# A minibinder against an SMI1/KNR4 family protein

The target was a bacterial SMI1/KNR4 family protein, with this sequence: MANAFDKYLSSLELNDPASIDEIENAEKTLEVTLPSSYKEFLRTSNGAEGDIGENFYLMLWKVDELAELNEAYGVDEFAEGLLLIGSDGGDIAFGFDKRTAMMNIIAVPFIGMSLEEVKRAGGDFVDFLKNLYEGAEF

The starting binder was: MSRKKDEEEEEELRERIEELEEELREKMRELPKNRRENRDDFPEWLQELKETMEEYRAAIKELAEIEEDLQEVEDER

Predicted starting complex, target first:
């Protein structure tokens, strides 16, 4: 089955799909409507991790982990308006910018997190994966 | 409170923050392993992360307060 993101995730370990109920519960808890391309990914694989392209490691969290991880990392205190969904397996977090109607993808350090440190990582989820796969710098 | 005492507290707090940052980095690296090899440990890992982050947040806030106090003393000289 060919999805827009399958090429970019070819080297990642995938998980079982998220159910519609798991995604809707997460949206209710997070008080957000998740972008469609990201929900399409979750319905294919509830998170993933592994090498993406030649330059990055990517970890995408399970949808039912998002609320607790964002709370644990203190996102609302340090960088209100972001919703983190994963990391590079190290110091850099990735997420959505809820401050914008487009909910574009951003990168921000876990340590020293602030809105001033935010970098744009993609216009949507598929664009974000493409950028990492092609080795974009943040 | 003397400027020297505040500067000593700032130094000690910066050292503690560095220790907490190192501990957080170790926990961040552990997450992929726990999810793949031992999913039963995730609740404990998450609780430990929350506790370390709470201490880190408190230290960051205390440092900001000390730095503000130091700036006020300098401005009043």
């Amino acid at each position: 089955m060919a999805n827009a993101f399958d090429k970019y995730l070819s080297s990642l370990e995938l998980n079982d799909p998220a159910s519609i109920d798991e995604i809707e519960n997460a949206e209710k808890t997070l008080e957000v409507t998740l972008p469609s391309s990201y929900k399409e990914f979750l319905r294919t694989s509830n998170g993933a991790e592994g090498d993406i392209g030649e330059n990055f490691y990517l970890m995408l969290w399970k949808v039912d982990e998002l609320a607790e991880l964002n709370e644990a990392y203190g996102v609302d205190e340090f960088a209100e308006g972001l919703l983190l969904i994963g990391s590079d397996g190290g110091d850099i977090a990735f997420g959505f910018d809820k401050r914008t109607a487009m909910m574009n993808i951003i990168a921000v350090p876990f340590i020293g997190m602030s809105l001033e440190e935010v970098k744009r990582a993609g216009g949507d989820f598929v664009d974000f994966l493409k950028n990492l796969y092609e080795g974009a710098e943040f | 409170m003397s400027r020297k005492k505040d500067e000593e507290e700032e130094e000690e707090l910066r050292e503690r923050i560095e220790e907490l940052e190192e501990e957080l980095r170790e926990k961040m690296r552990e997450l992929p392993k726990n999810r793949r090899e031992n999913r039963d440990d995730f609740p404990e890992w998450l609780q430990e992360l929350k506790e370390t982050m709470e201490e880190y947040r408190a230290a960051i806030k205390e440092l900001a307060e000390i730095e503000e106090d130091l700036q006020e003393v300098e401005d009043e000289r």

All structures and binding outcomes described here came from computational prediction rather than measurement.

## Helix 1 and the loop beyond it

The first mutant combined Met28Lys and Pro32Tyr in the binder's helix 1, where Met28 lay against target Tyr73 and Phe110, and Pro32 against target Met59. Per the model, the pair probably impaired recognition relative to the baseline, meaning the best design so far. No reliable binding arrangement emerged. A charge beside aromatic rings or extra bulk at position 32 could have been responsible, and neither replacement was kept.

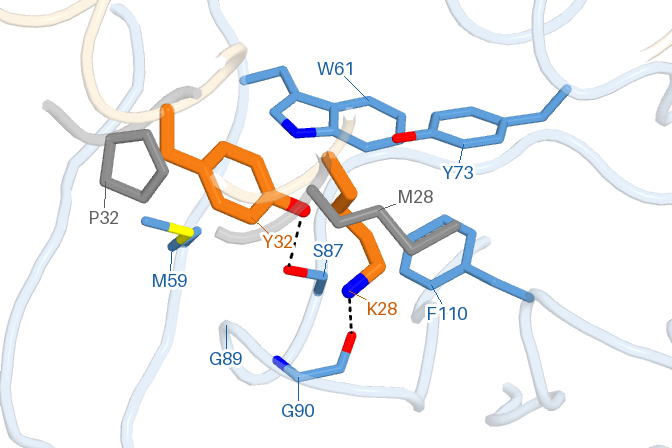
Met28Lys and Pro32Tyr near target Met59, Tyr73 and Phe110, with old side chains gray, new ones orange and target residues blue. In every panel, a dashed line is a polar contact in that particular model; the text follows the consensus of the predictions, so the two can differ.

Arg36Ile and Arg39Tyr replaced a helix 1 arginine that grazed target Glu13 and a loop arginine near the like-charged target Lys62. The model suggested that affinity stayed about where it was, so the baseline stood. Ile36 brushed Lys62 and Tyr39 hydrogen-bonded to target Asp64, without evident net benefit.

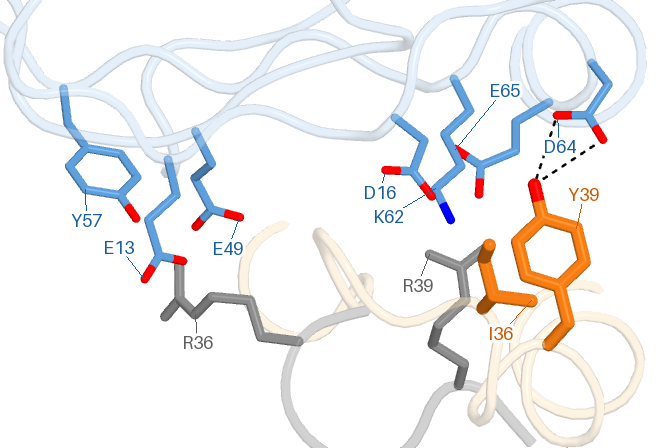
Arg36Ile and Arg39Tyr near target Glu13, Lys62 and Asp64.

Pro32Asp changed the residue against target Met59, while Glu48Ala changed a helix 2 residue without lasting target contact. Together they produced tighter predicted binding and entered the baseline. Asp32 still met Met59, Ala48 made no steady contact, and binder Lys50 gained a salt bridge to target Glu71. Removing a proline may have regularized helix 1, although neither replacement was tested alone.

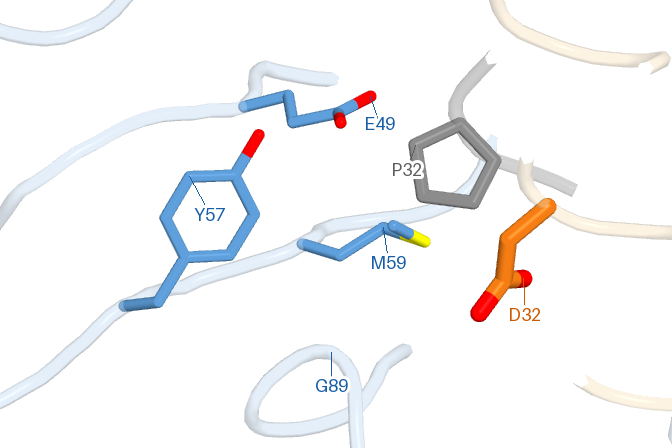
Pro32Asp near target Glu49, Tyr57 and Met59.

## Around target Tyr73 and Phe78

Leu49Ala and Arg57Ile both fell in helix 2. Leu49 rested on target Tyr73, and Arg57 lay against target Phe78 and Glu77, forming a salt bridge with the latter. The complex was predicted to form less readily, and the mutant was dropped. Ile57 retained the packing without the salt bridge, while Ala49 only skimmed target Ala72. Lost cover over Tyr73 may have contributed.

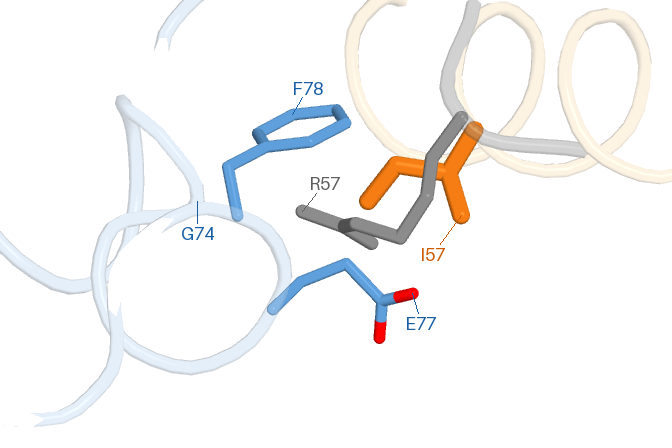
Arg57Ile near target Glu77 and Phe78.

Met28Trp and Arg57Asn altered the binder's contacts with target Tyr73 and Phe110, and with target Glu77 and Phe78, respectively. Per the model, they probably impaired recognition severely, and both were discarded. Trp28 met the same rings, but Asn57 hardly reached target Phe78, Gly112 and Met113. Crowding at one site and poor filling at the other were plausible causes.

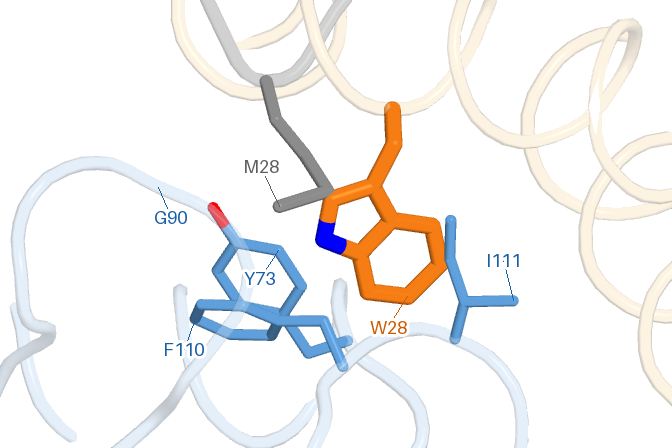
Met28Trp near target Tyr73, Phe110 and Ile111.

Glu21Ala shortened a helix 1 residue lying on target Ile111, and Arg57His replaced the partner of target Glu77 and Phe78. The model suggested higher affinity than before, and both joined the baseline. Ala21 only brushed Ile111, while His57 settled against target Phe78, Gly112 and Met113. The Glu77 salt bridge was thus dispensable in this combination, perhaps because a compact ring fitted the neighboring surface well.

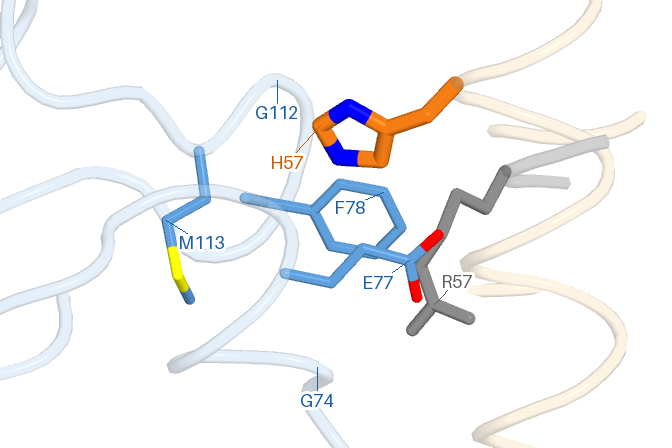
Arg57His near target Glu77, Phe78, Gly112 and Met113.

Met28Gln, made alone, changed a side chain now touching target Tyr73, Phe110 and Ile111. It produced looser predicted binding and was not retained. Gln28 still met Phe110 and hydrogen-bonded to Tyr73 and the backbone of target Gly90. Those bonds apparently did not repay the cost of burying an amide. Taken with the lysine and tryptophan mutants, this suggested a preference for a slender, nonpolar side chain.

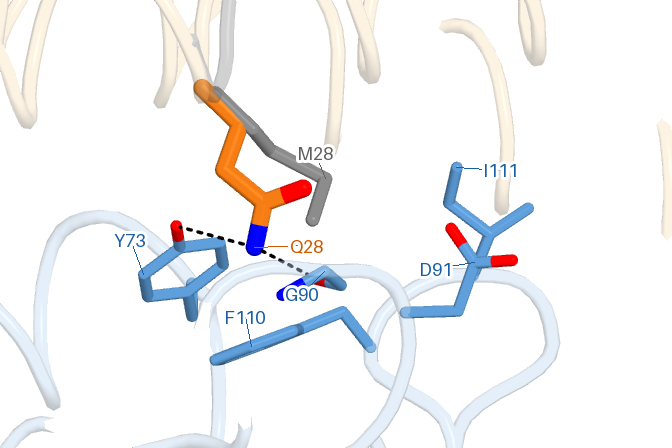
Met28Gln near target Tyr73, Gly90, Phe110 and Ile111.

## The target's acidic side chains

Phe42Lys replaced a helix 2 ring that leaned on target Glu68. The complex was predicted to form more readily, and Lys42 was carried forward. It made salt bridges to target Glu65 and Glu68. As the only replacement, it earned the credit, most likely because a positive charge complemented this acidic helix better than a hydrocarbon ring.

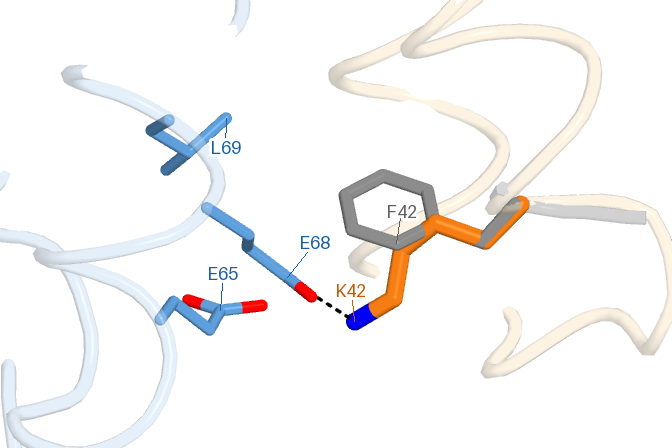
Phe42Lys near target Glu65, Glu68 and Leu69.

Arg25Glu and Arg35Glu reversed two charges on helix 1. Arg25 paired with target Asp91 and touched target Ile111, while Arg35 paired with target Glu65 and lay along target Trp61 and Leu69. Per the model, recognition probably suffered greatly, so the arginines stayed. Glu25 now faced Asp91 and Glu35 faced Glu65, presumably turning attraction into repulsion at both sites.

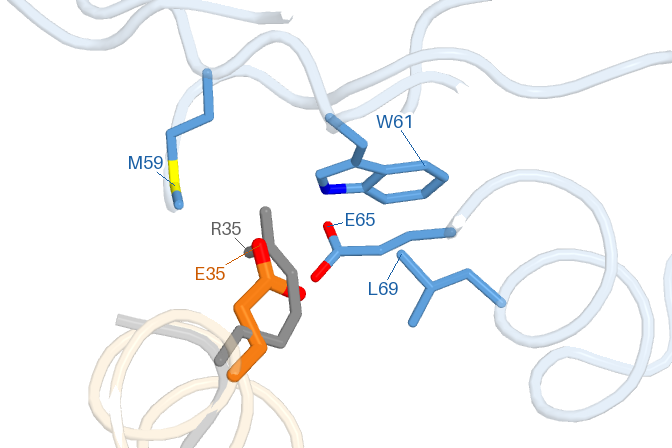
Arg35Glu near target Trp61, Glu65 and Leu69.

Leu31Phe enlarged a helix 1 residue touching target Leu69. It came with Lys50Arg in helix 2, where the lysine paired with target Glu71 and rested on target Ala72. The model suggested much lower affinity, and neither was adopted. Phe31 still met Leu69, and Arg50 kept Ala72 but lost the salt bridge. Binder Arg35 also left Leu69, possibly displaced by the new ring.

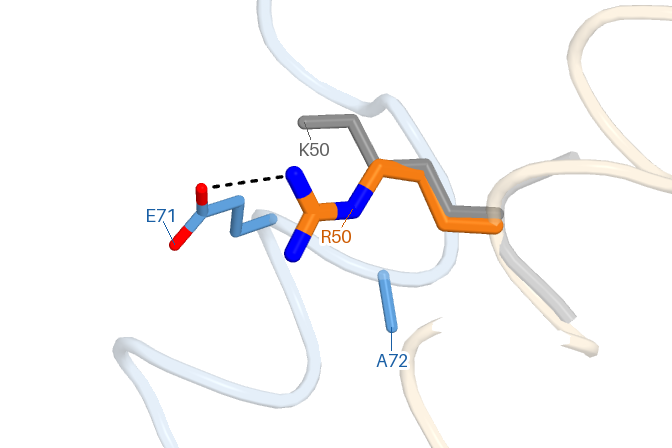
Lys50Arg near target Glu71 and Ala72.

Arg25Gln altered the partner of target Asp91 and Ile111, and Leu46Ala trimmed a helix 2 residue covering target Glu68 and Ala72. Predicted binding was looser, leaving the baseline unchanged. Gln25 hydrogen-bonded to Asp91, Ala46 retained only Ala72, and binder Lys42 lost its bridge to target Glu65. Both weaker charge pairing and thinner packing could have mattered.

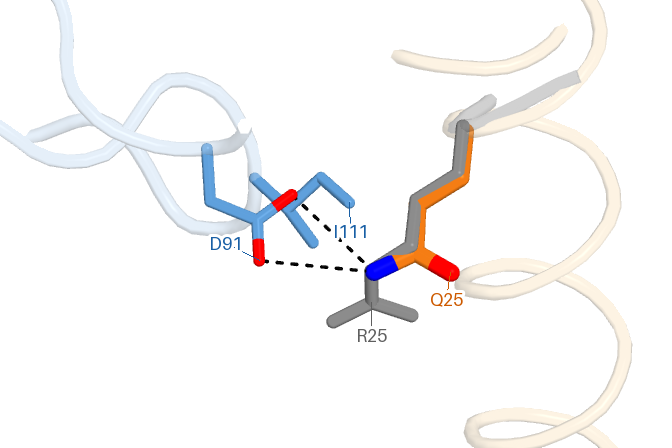
Arg25Gln near target Asp91 and Ile111.

## Helix 2 and its neighbors on helix 1

Ile66Val shortened a helix 2 residue with no persistent target contact. The complex was predicted to form about as readily, and the replacement was not kept. Val66 likewise stayed off the interface, where a missing methyl group presumably mattered little.

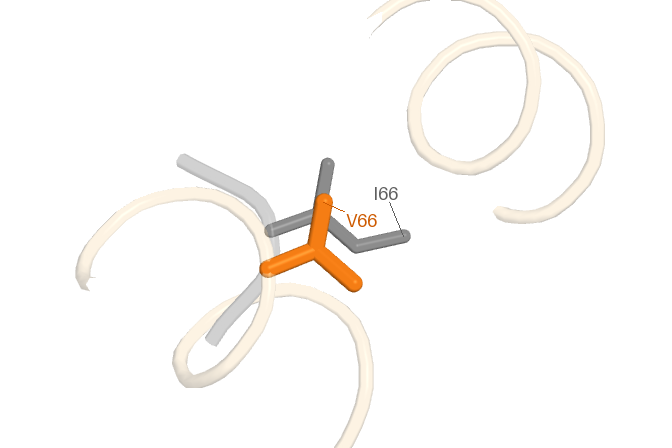
Ile66Val, with no target residue close enough to be drawn.

Glu9Arg changed a helix 1 residue away from the target, while Met53Ile changed a helix 2 residue against target Tyr73 and Phe78. Per the model, recognition probably remained intact, and the baseline stood. Arg9 found no partner and Ile53 met both rings, suggesting that another nonpolar residue of similar size could serve there.

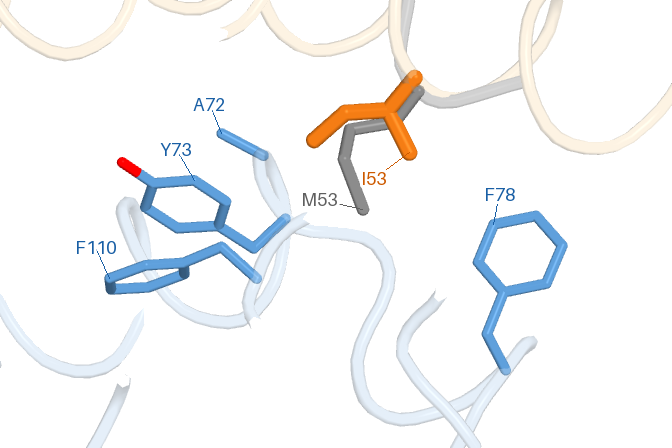
Met53Ile near target Tyr73, Phe78 and Phe110.

Arg36Glu reversed a charge that by now paired with target Glu49, and Tyr56Asn replaced a helix 2 ring on target Ile111 and Gly112. The model suggested far lower affinity, and both were rejected. Glu36 had no steady contact, while Asn56 hydrogen-bonded to the Gly112 backbone but left Ile111. That bond probably could not replace the lost salt bridge and nonpolar cover.

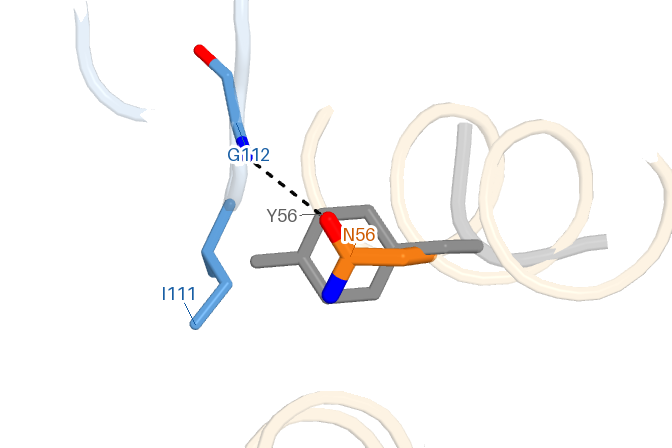
Tyr56Asn near target Ile111 and Gly112.

Arg35Gly removed the side chain spanning target Trp61, Glu65 and Leu69, and Lys50Ile replaced the partner of target Glu71 and Ala72. They produced much looser predicted binding and were discarded. The model could not place the binder with confidence. Both positive charges had gone, and glycine may also have destabilized helix 1.

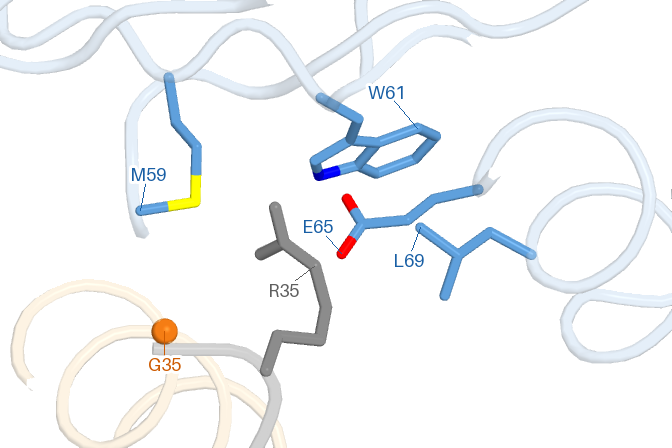
Arg35Gly near target Trp61, Glu65 and Leu69.

## Target Met59 and the loop around Ile111

Ala21Gly and Asp32Ala shortened the binder residues touching target Ile111 and Met59, respectively. The complex was predicted to form less readily, so neither was retained. Each new residue only grazed its partner, suggesting that too little side chain remained at one or both sites.

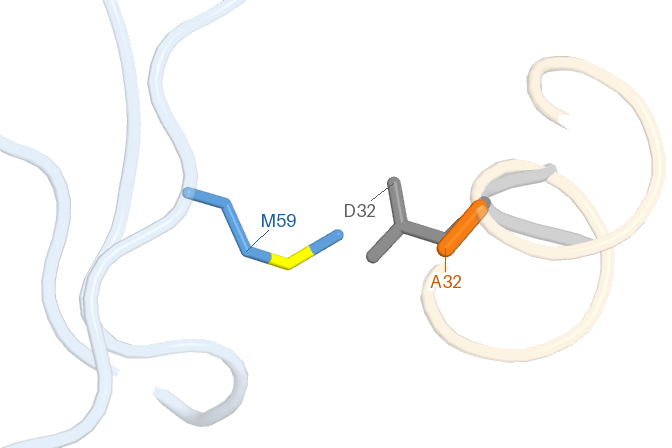
Asp32Ala near target Met59.

Asn34Ala changed a helix 1 residue without steady target contact, and Tyr56Leu replaced the ring on target Ile111 and Gly112. Per the model, the pair probably enhanced recognition, and it became part of the baseline. Ala34 stayed off the target, Leu56 kept Ile111, and binder His57 gained a hydrogen bond to the Gly112 backbone. Leucine may have made room for the histidine while preserving the cover that asparagine lacked, though alanine could also have stabilized its helix.

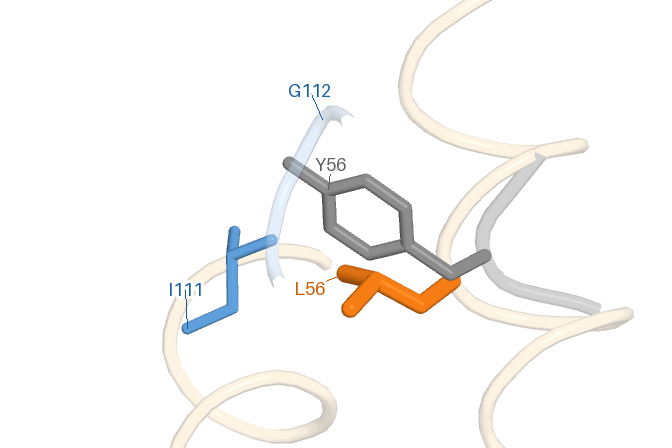
Tyr56Leu near target Ile111 and Gly112.

Ala21Arg lengthened the residue on target Ile111, and Met53His replaced the one against target Tyr73 and Phe78. The model suggested a steep fall in affinity, and the baseline stood. Arg21 still met Ile111. His53 kept both rings and hydrogen-bonded to the backbones of target Tyr73 and Phe110, but binder His57 lost its backbone bonds to target Gly112 and Met113. A rigid, polar ring at position 53 may have disturbed its neighbor.

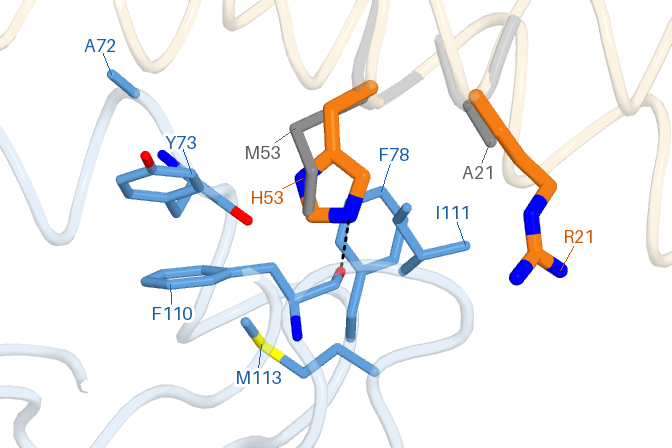
Met53His and Ala21Arg near target Tyr73, Phe78, Phe110 and Ile111.

Ala21Lys and Met53Ala changed the same binder positions, facing target Ile111 and target Tyr73 and Phe78, respectively. Predicted binding was looser, and neither was kept. Lys21 touched Ile111, but Ala53 scarcely reached target Ala72 and Phe78. Binder Leu56 left Ile111 and binder His57 left target Gly112. A gap at position 53 was a plausible cause, although the added charge could have contributed.

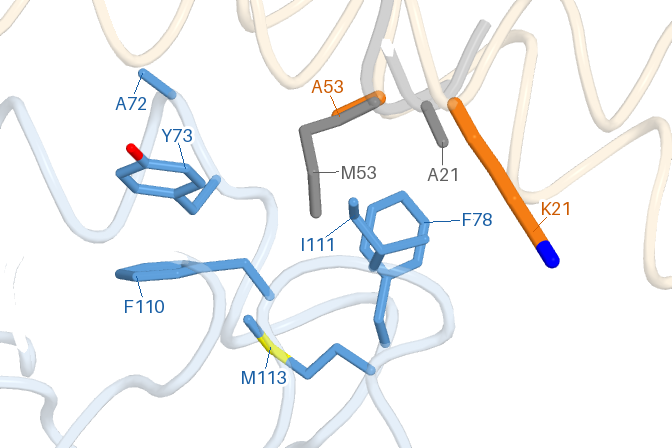
Met53Ala and Ala21Lys near target Ala72, Tyr73, Phe78 and Ile111.

## The whole interface

The best design carried Glu21Ala, Pro32Asp, Asn34Ala, Phe42Lys, Glu48Ala, Tyr56Leu and Arg57His. It was predicted to bind far better than the starting design, with a confidently modelled interface.

Its sequence was: MSRKKDEEEEEELRERIEELAEELREKMRELDKARRENRDDKPEWLQALKETMEELHAAIKELAEIEEDLQEVEDER

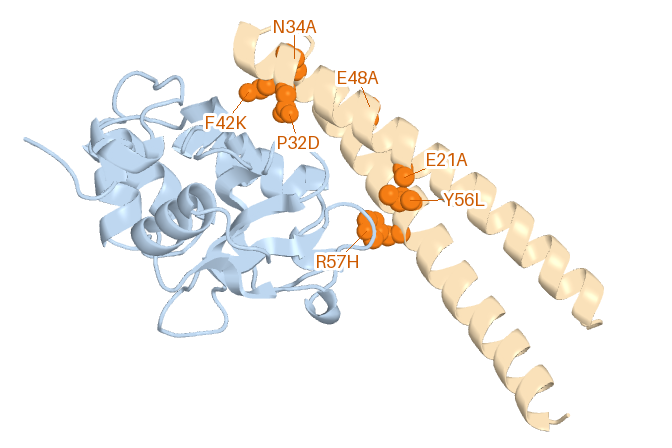
The final complex, with the target pale blue, the binder pale orange and side chains that differ from the start as orange spheres.

The predictions favored a nonpolar center bordered by positive charges. In the center, binder Met28 covered target Tyr73 and Phe110, and methionine or isoleucine at binder position 53 covered Tyr73 and Phe78. Binder Leu46 and Leu49 extended the packing, while Ala21 and Leu56 met target Ile111. Binder His57 combined packing on Phe78 with hydrogen bonds to the target's loop backbone, and Asp32 rested on target Met59.

Around this center, binder Arg25, Arg35, Arg36, Lys42 and Lys50 paired with target Asp91, Glu65, Glu49, Glu68 and Glu71, respectively. Only positions 28 and 42 among these interface sites were tested alone, so the other preferences were less certain. The predictions argued against removing or reversing the charges at 25, 35 and 50, placing polar residues at 28, 53 or 56, adding bulk at 28 or 31, and cutting packing side chains back to alanine or glycine.